# Reading a minibinder's interface with FbpA

The binder covers a mostly helical surface of Fur-regulated basic protein FbpA from Cytobacillus horneckiae, where leucines, isoleucines and a phenylalanine lie beside acidic side chains. Every structure and binding outcome described here is computed rather than measured.

Target sequence: MLNRSEKRLIIHDLLYLKNLKSRLPYGSKEKIDTLNEEISFIENIIQLHNMTQKEIQGYISFLQSNQNREYYYE

Starting 84-residue minibinder: SRAAQIEFFRRHGRRLNIYIKAFGPVLEPLAPGASPQERRLFERLIRVVDRMRELVQRPASPEQAEELQRLFREARRLWRELAQ

Backbone model:
Amino acid sequence: MLNRSEKRLIIHDLLYLKNLKSRLPYGSKEKIDTLNEEISFIENIIQLHNMTQKEIQGYISFLQSNQNREYYYE
Amino acid sequence: SRAAQIEFFRRHGRRLNIYIKAFGPVLEPLAPGASPQERRLFERLIRVVDRMRELVQRPASPEQAEELQRLFREARRLWRELAQ
Repeated sequence: MLNRSEKRLIIHDLLYLKNLKSRLPYGSKEKIDTLNEEISFIENIIQLHNMTQKEIQGYISFLQSNQNREYYYE
Repeated sequence: SRAAQIEFFRRHGRRLNIYIKAFGPVLEPLAPGASPQERRLFERLIRVVDRMRELVQRPASPEQAEELQRLFREARRLWRELAQ
């Protein structure tokens, strides 16, 4: 079973990919399609573990508090 | 580029155990009435996950990063088929 920290990492990865997708230049179809596949995979994991919208929002709020040192991809 | 692939492997290599653990519900709760096709897909998924575990334990290299990416895509495909 995933613990809270592990679920936060998964939600961080989802937000990261969505943000990266939103920053892509117009006409980046292949990159957008690749990101959509990755986002869909993470969304399926969220469904598999029955993460509720309230739970997900809590993880998002935690991550937006600038405490994501371990989750930063750069 | 190869440098980007190696860095992706290093960052996601530490995360991979979490994603393998996230696959656990797919590996454990195959329904008792699963079809022969579903059982074959499940067996393939187990083998792919086991191979990914082996690769994560090795030092990073461009070849291992490419193989890990291929296996991750295959696991996603199998998982989506089983989740239908």

Each variant is made from the incumbent, the best design so far, and compared with it. Replacements are always in the binder and carry forward only when their variant becomes the incumbent.

## Helix 1 and its neighbors on helix 3

Binder Y19 touches target I10, F41 and I45 and hydrogen-bonds to D13. Binder P25 rests against target L48 and H49, and F72 against target F41. True or false: together, Y19→W, P25→N and F72→L change predicted binding very little.

Result: False; predicted binding deteriorates. No reliable pose emerges, though losing the tyrosine hydroxyl that suits target D13 may contribute.

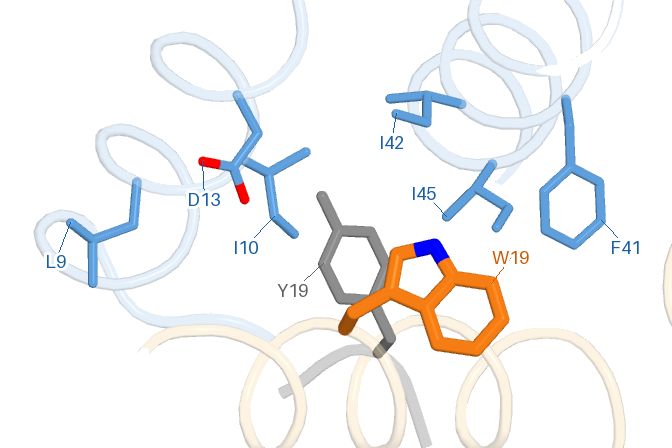
Y19→W near target I10, D13, F41 and I45, with the old side chain gray, the new one orange and target residues blue. Throughout, dashed lines are the polar contacts of just the one model drawn; the text counts only contacts that most of the models share.

Do P25→Q and F72→H, at the contacts with target L48, H49 and F41, strengthen the binder's predicted hold?

Result: No, modelled binding gets weaker. The binder's placement is uncertain, but both new side chains are polar and may suit these largely nonpolar partners poorly.

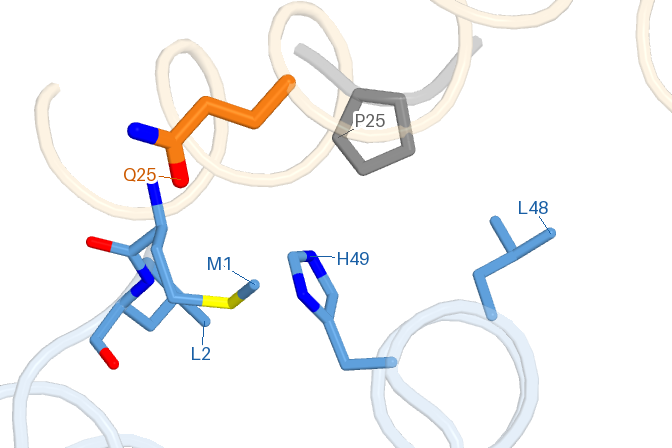
P25→Q near target M1, L2, L48 and H49.

Consider R15→V, A22→K and R76→I. Binder R15 forms a salt bridge with target D13, A22 nestles against target L2 and I45, and R76 pairs with target E38 while touching F41. Does this variant raise, lower or preserve predicted binding?

Result: It lowers predicted binding. The new contacts are unresolved, but neither salt bridge can survive, and lysine may crowd alanine's niche.

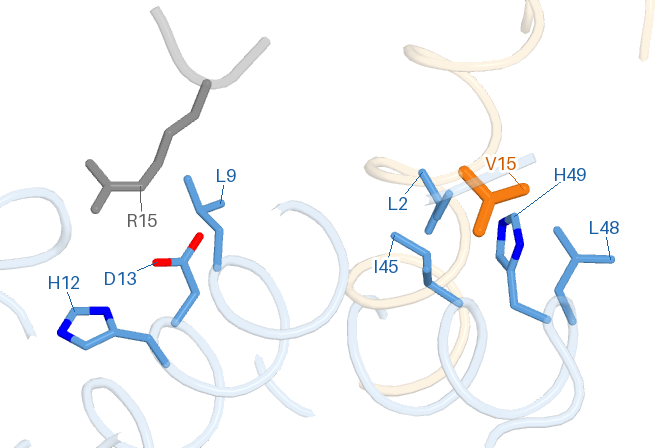
R15→V, overlaid on the incumbent's pose, near target L9, H12 and D13.

Binder K21 forms a salt bridge with target E6, touches L2 and hydrogen-bonds to the M1 backbone. True or false: K21→I, with R76→I at target E38 and F41, leaves predicted binding about the same.

Result: False; binding is expected to weaken. Without a dependable pose, a plausible explanation is that isoleucine cannot pair with either target glutamate.

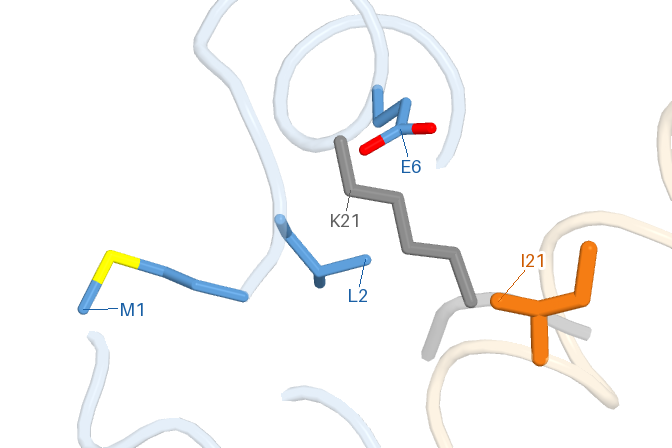
K21→I beside target M1, L2 and E6.

Binder I18 lies against target E6, L9 and I10. Does I18→N tighten the predicted grip?

Result: No, the computed grip loosens, and no clear binding mode emerges. Asparagine's amide is probably costly to bury against leucine and isoleucine.

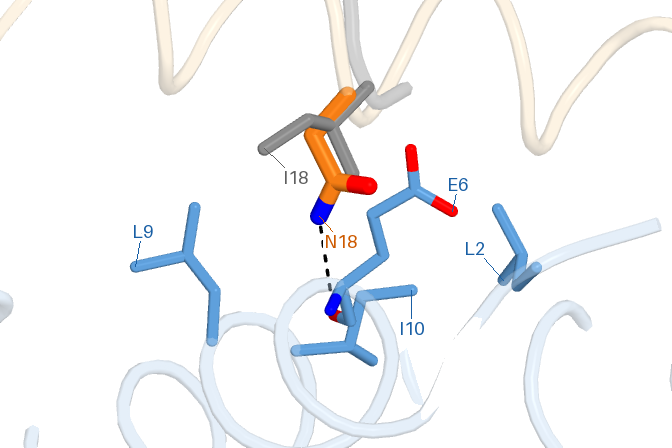
I18→N among target L2, E6, L9 and I10.

Consider R11→L, K21→M and R76→Y. Binder R11 only grazes target Y72, Y73 and E74, while K21 and R76 pair with target E6 and E38. Does predicted binding rise, fall or hold?

Result: Predicted binding falls. The geometry is uncertain, but removing these positive charges probably reduces attraction to the acidic partners.

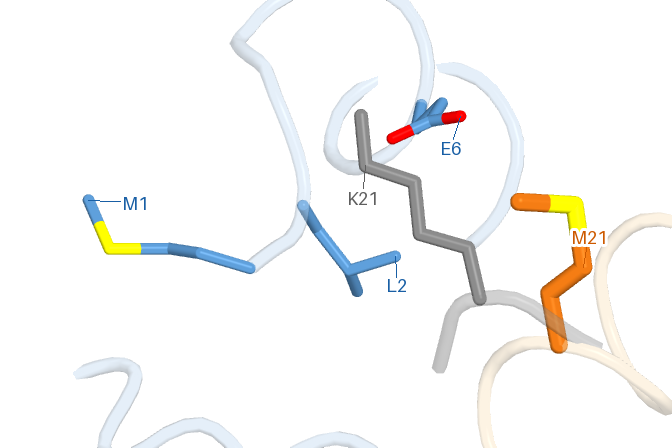
K21→M beside target M1, L2 and E6.

## Around target D13 and the C-terminal loop

Binder H12 has no stable partner. Binder R15, besides pairing with target D13, touches L9 and Y73 and hydrogen-bonds to the Y71 backbone. True or false: H12→D with R15→F makes little difference to predicted binding.

Result: False; modelled binding declines, leaving no trustworthy pose. Removing a positive charge while adding a negative one may be unfavorable near target D13.

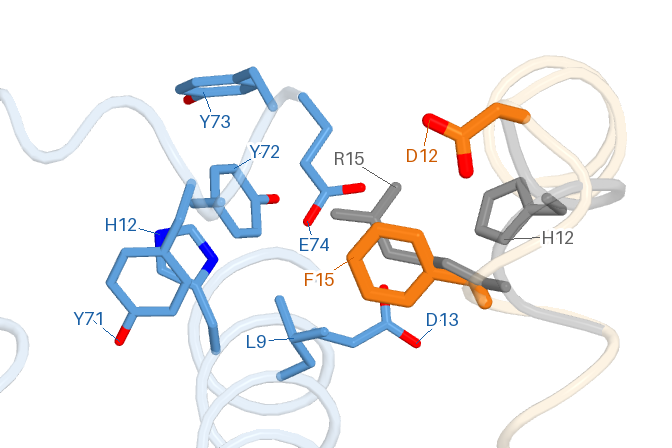
R15→F and H12→D near target L9, D13 and Y71 through E74.

Do R11→V, R15→H and K21→V strengthen predicted binding? The original residues, respectively, brush the target's C-terminal loop, pair with its D13 and pair with its E6.

Result: No, predicted binding gets weaker. The new contacts are unknown, but valine and a mostly neutral histidine are unlikely substitutes for salt bridges.

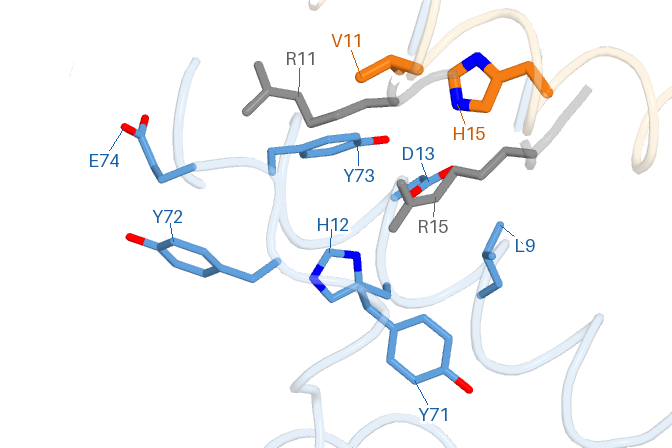
R15→H and R11→V, overlaid on the incumbent's pose, near target D13 and Y71 through E74.

## Along the target helix bearing F41

Consider F23→L and A83→R. Binder F23 touches target F41, while A83 makes no lasting contact. Does the pair raise, lower or preserve predicted binding?

Result: It raises predicted binding, and this variant becomes the incumbent. Binder L23 still meets target F41, while R83 reaches target N44 and hydrogen-bonds to Q47. Arginine's reach may extend the interface, or leucine may fit more easily; their effects are not separated.

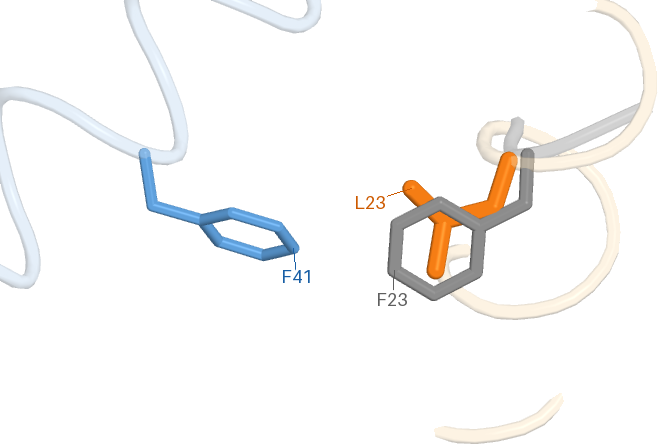
F23→L beside target F41.

True or false: F72→V, at a contact with target F41, hardly changes predicted binding.

Result: False; computed binding deteriorates. Valine makes no consistent target contact, and binder W79 loses touch with target I45. The shorter side chain apparently cannot reach target F41.

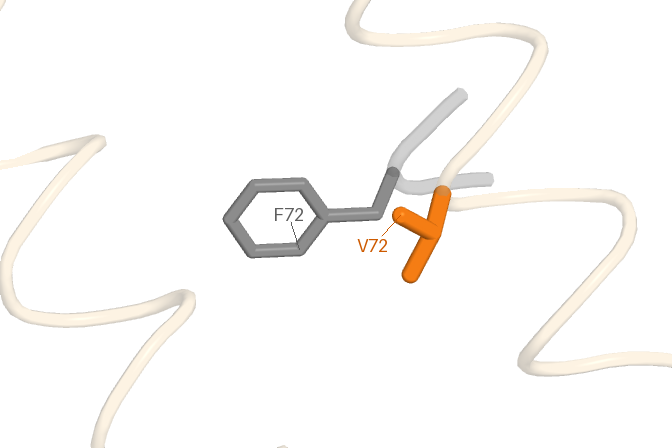
F72→V, with the incumbent overlaid on the new pose and no target residue close enough to draw.

Binder R14 skims target S5, L9 and Y71, F72 meets target F41, and W79 spans target F41, N44, I45 and L48. Do R14→F, F72→W and W79→Y strengthen the predicted hold?

Result: No, the modelled hold weakens. Binder F14 settles against target L9 and W72 retains target F41, but Y79 reaches only target F41 and N44. Its reduced nonpolar coverage may outweigh any gain elsewhere.

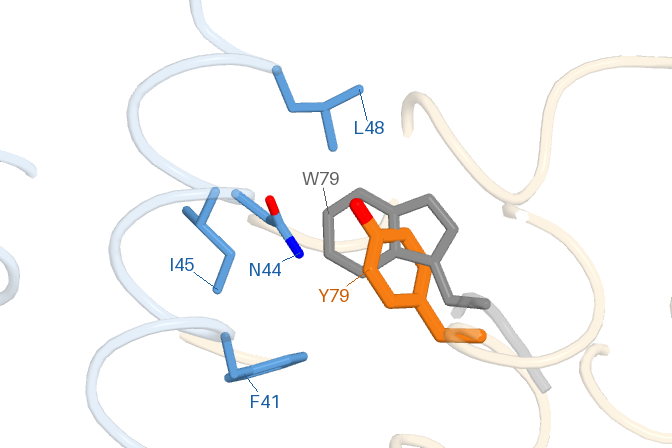
W79→Y beside target F41, N44, I45 and L48.

Consider A22→E, P25→S and F72→Y. Binder A22 touches target L2 and I45, and its backbone hydrogen-bonds to target H49. Binder P25 meets target L48 and H49, and F72 meets target F41. Does predicted binding rise, fall or hold?

Result: Predicted binding falls sharply, with no credible pose. Forcing a charged glutamate into alanine's nonpolar niche is one possible cause, though none is isolated.

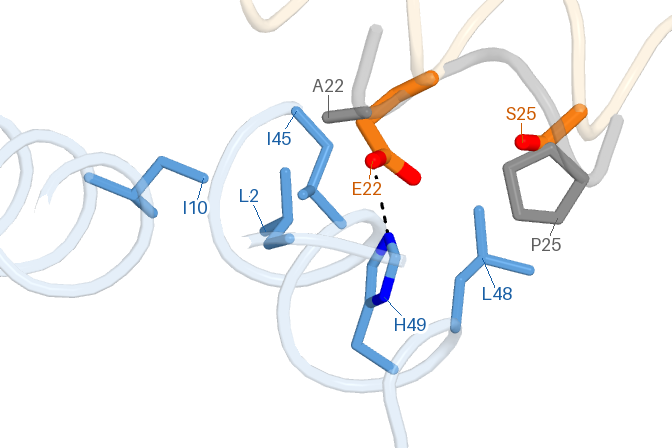
A22→E and P25→S near target L2, I45, L48 and H49.

## The rim and the adjoining core

In the incumbent, binder H12 leans on target Y73. True or false: H12→V changes predicted binding very little.

Result: False; predicted binding improves, and V12 joins the incumbent. Valine has no persistent target partner, and binder R83 loses its hydrogen bond to target Q47, so the contacts do not explain the gain.

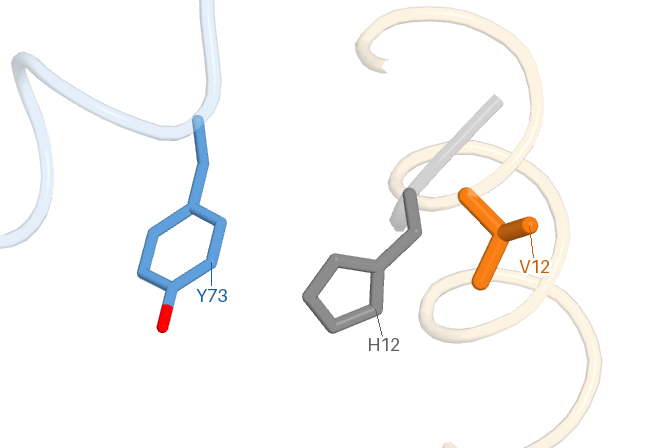
H12→V near target Y73.

Binder R11 now lacks a regular partner, P25 meets target L48 and H49, and R76 lies against target F41. Do R11→Y, P25→A and R76→N strengthen predicted binding?

Result: No, predicted binding gets much weaker, and the binder cannot be placed reliably. Losing proline's rigid ring and arginine's reach may undermine packing along the target helix.

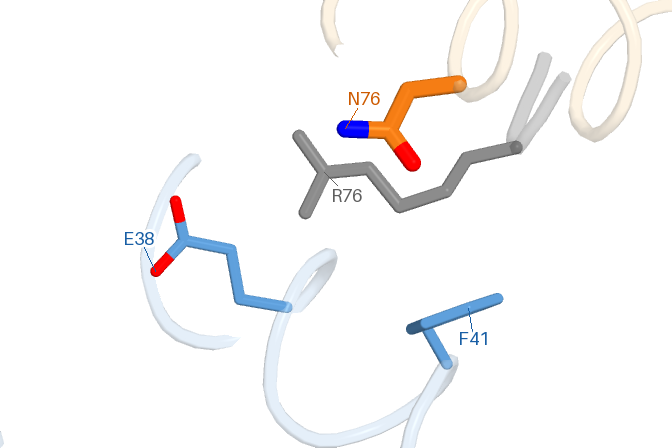
R76→N, overlaid on the incumbent's pose, near target E38 and F41.

Consider F8→H, I18→V and F72→Y. Binder F8 has no settled contact, I18 touches target E6, L9 and I10, and F72 touches target F41. Do they raise, lower or preserve predicted binding?

Result: They raise predicted binding, and all three carry forward. Binder V18 and Y72 keep those partners, while H8 brushes target E74. Elsewhere, binder R15 gains a hydrogen bond to the target Y72 backbone, Y19 reaches target L9, and L23 reaches target I45. The replacements may jointly let helix 1 seat more closely.

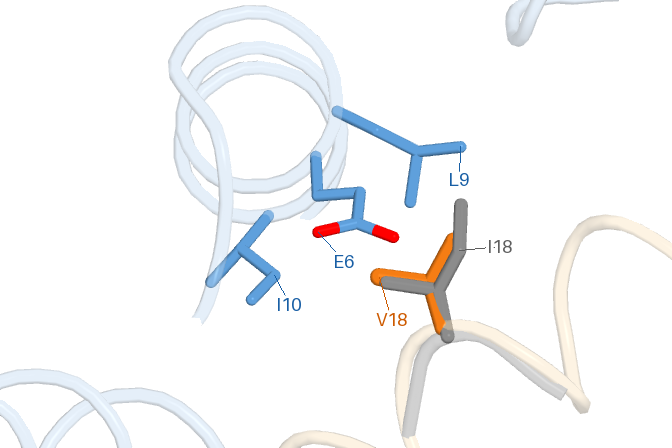
I18→V against target E6, L9 and I10.

Neither binder V12 nor L82 consistently touches the target. True or false: V12→E with L82→I has little effect on predicted binding.

Result: False; modelled binding deteriorates greatly. Neither new residue makes steady contact. Binder R15 loses its bond to the target Y72 backbone, and Y19 trades target L9 for I45. Glutamate might be repelled by target D13 or E74, but an effect of L82→I cannot be excluded.

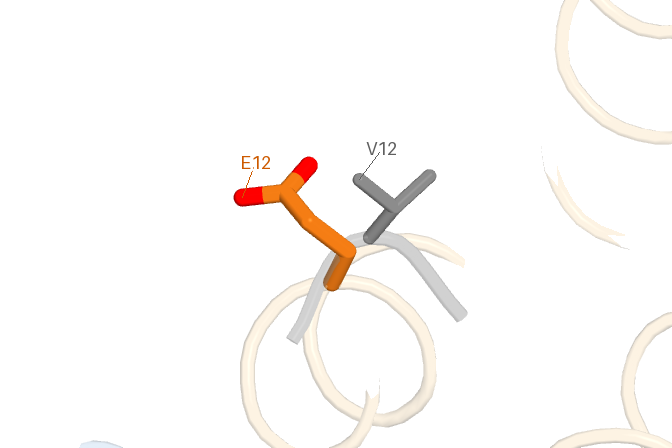
V12→E, with no target residue close enough to draw.

## The interface as a whole

The best design carries F8→H, H12→V, I18→V, F23→L, F72→Y and A83→R. It has a confidently modelled interface and is predicted to bind far better than the start.

Its sequence: SRAAQIEHFRRVGRRLNVYIKALGPVLEPLAPGASPQERRLFERLIRVVDRMRELVQRPASPEQAEELQRLYREARRLWRELRQ

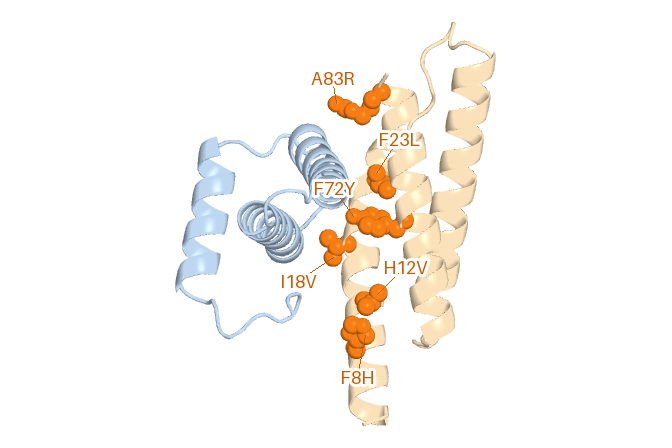
The final complex, with the target pale blue, the binder pale orange and side chains that differ from the start as orange spheres.

The predictions favor a nonpolar center on binder helix 1: a branched hydrophobic residue at 18 against target L9 and I10, alanine at 22, leucine at 23 and proline at 25, with Y19 adding a hydrogen bond to target D13. On helix 3, they favor phenylalanine or tyrosine at 72 against target F41, and tryptophan's broad ring at 79.

Around this center, they favor long, positive side chains: binder R15 for target D13, K21 for target E6, R76 for target E37 and E38, and R83 for target N44. Many of these preferences rest on combined replacements, as do the cautions against an acid at 12 or a bulky, charged residue at 22. The clearest predictions come from single replacements, which favor valine over histidine at 12 and disfavor asparagine at 18 and valine at 72.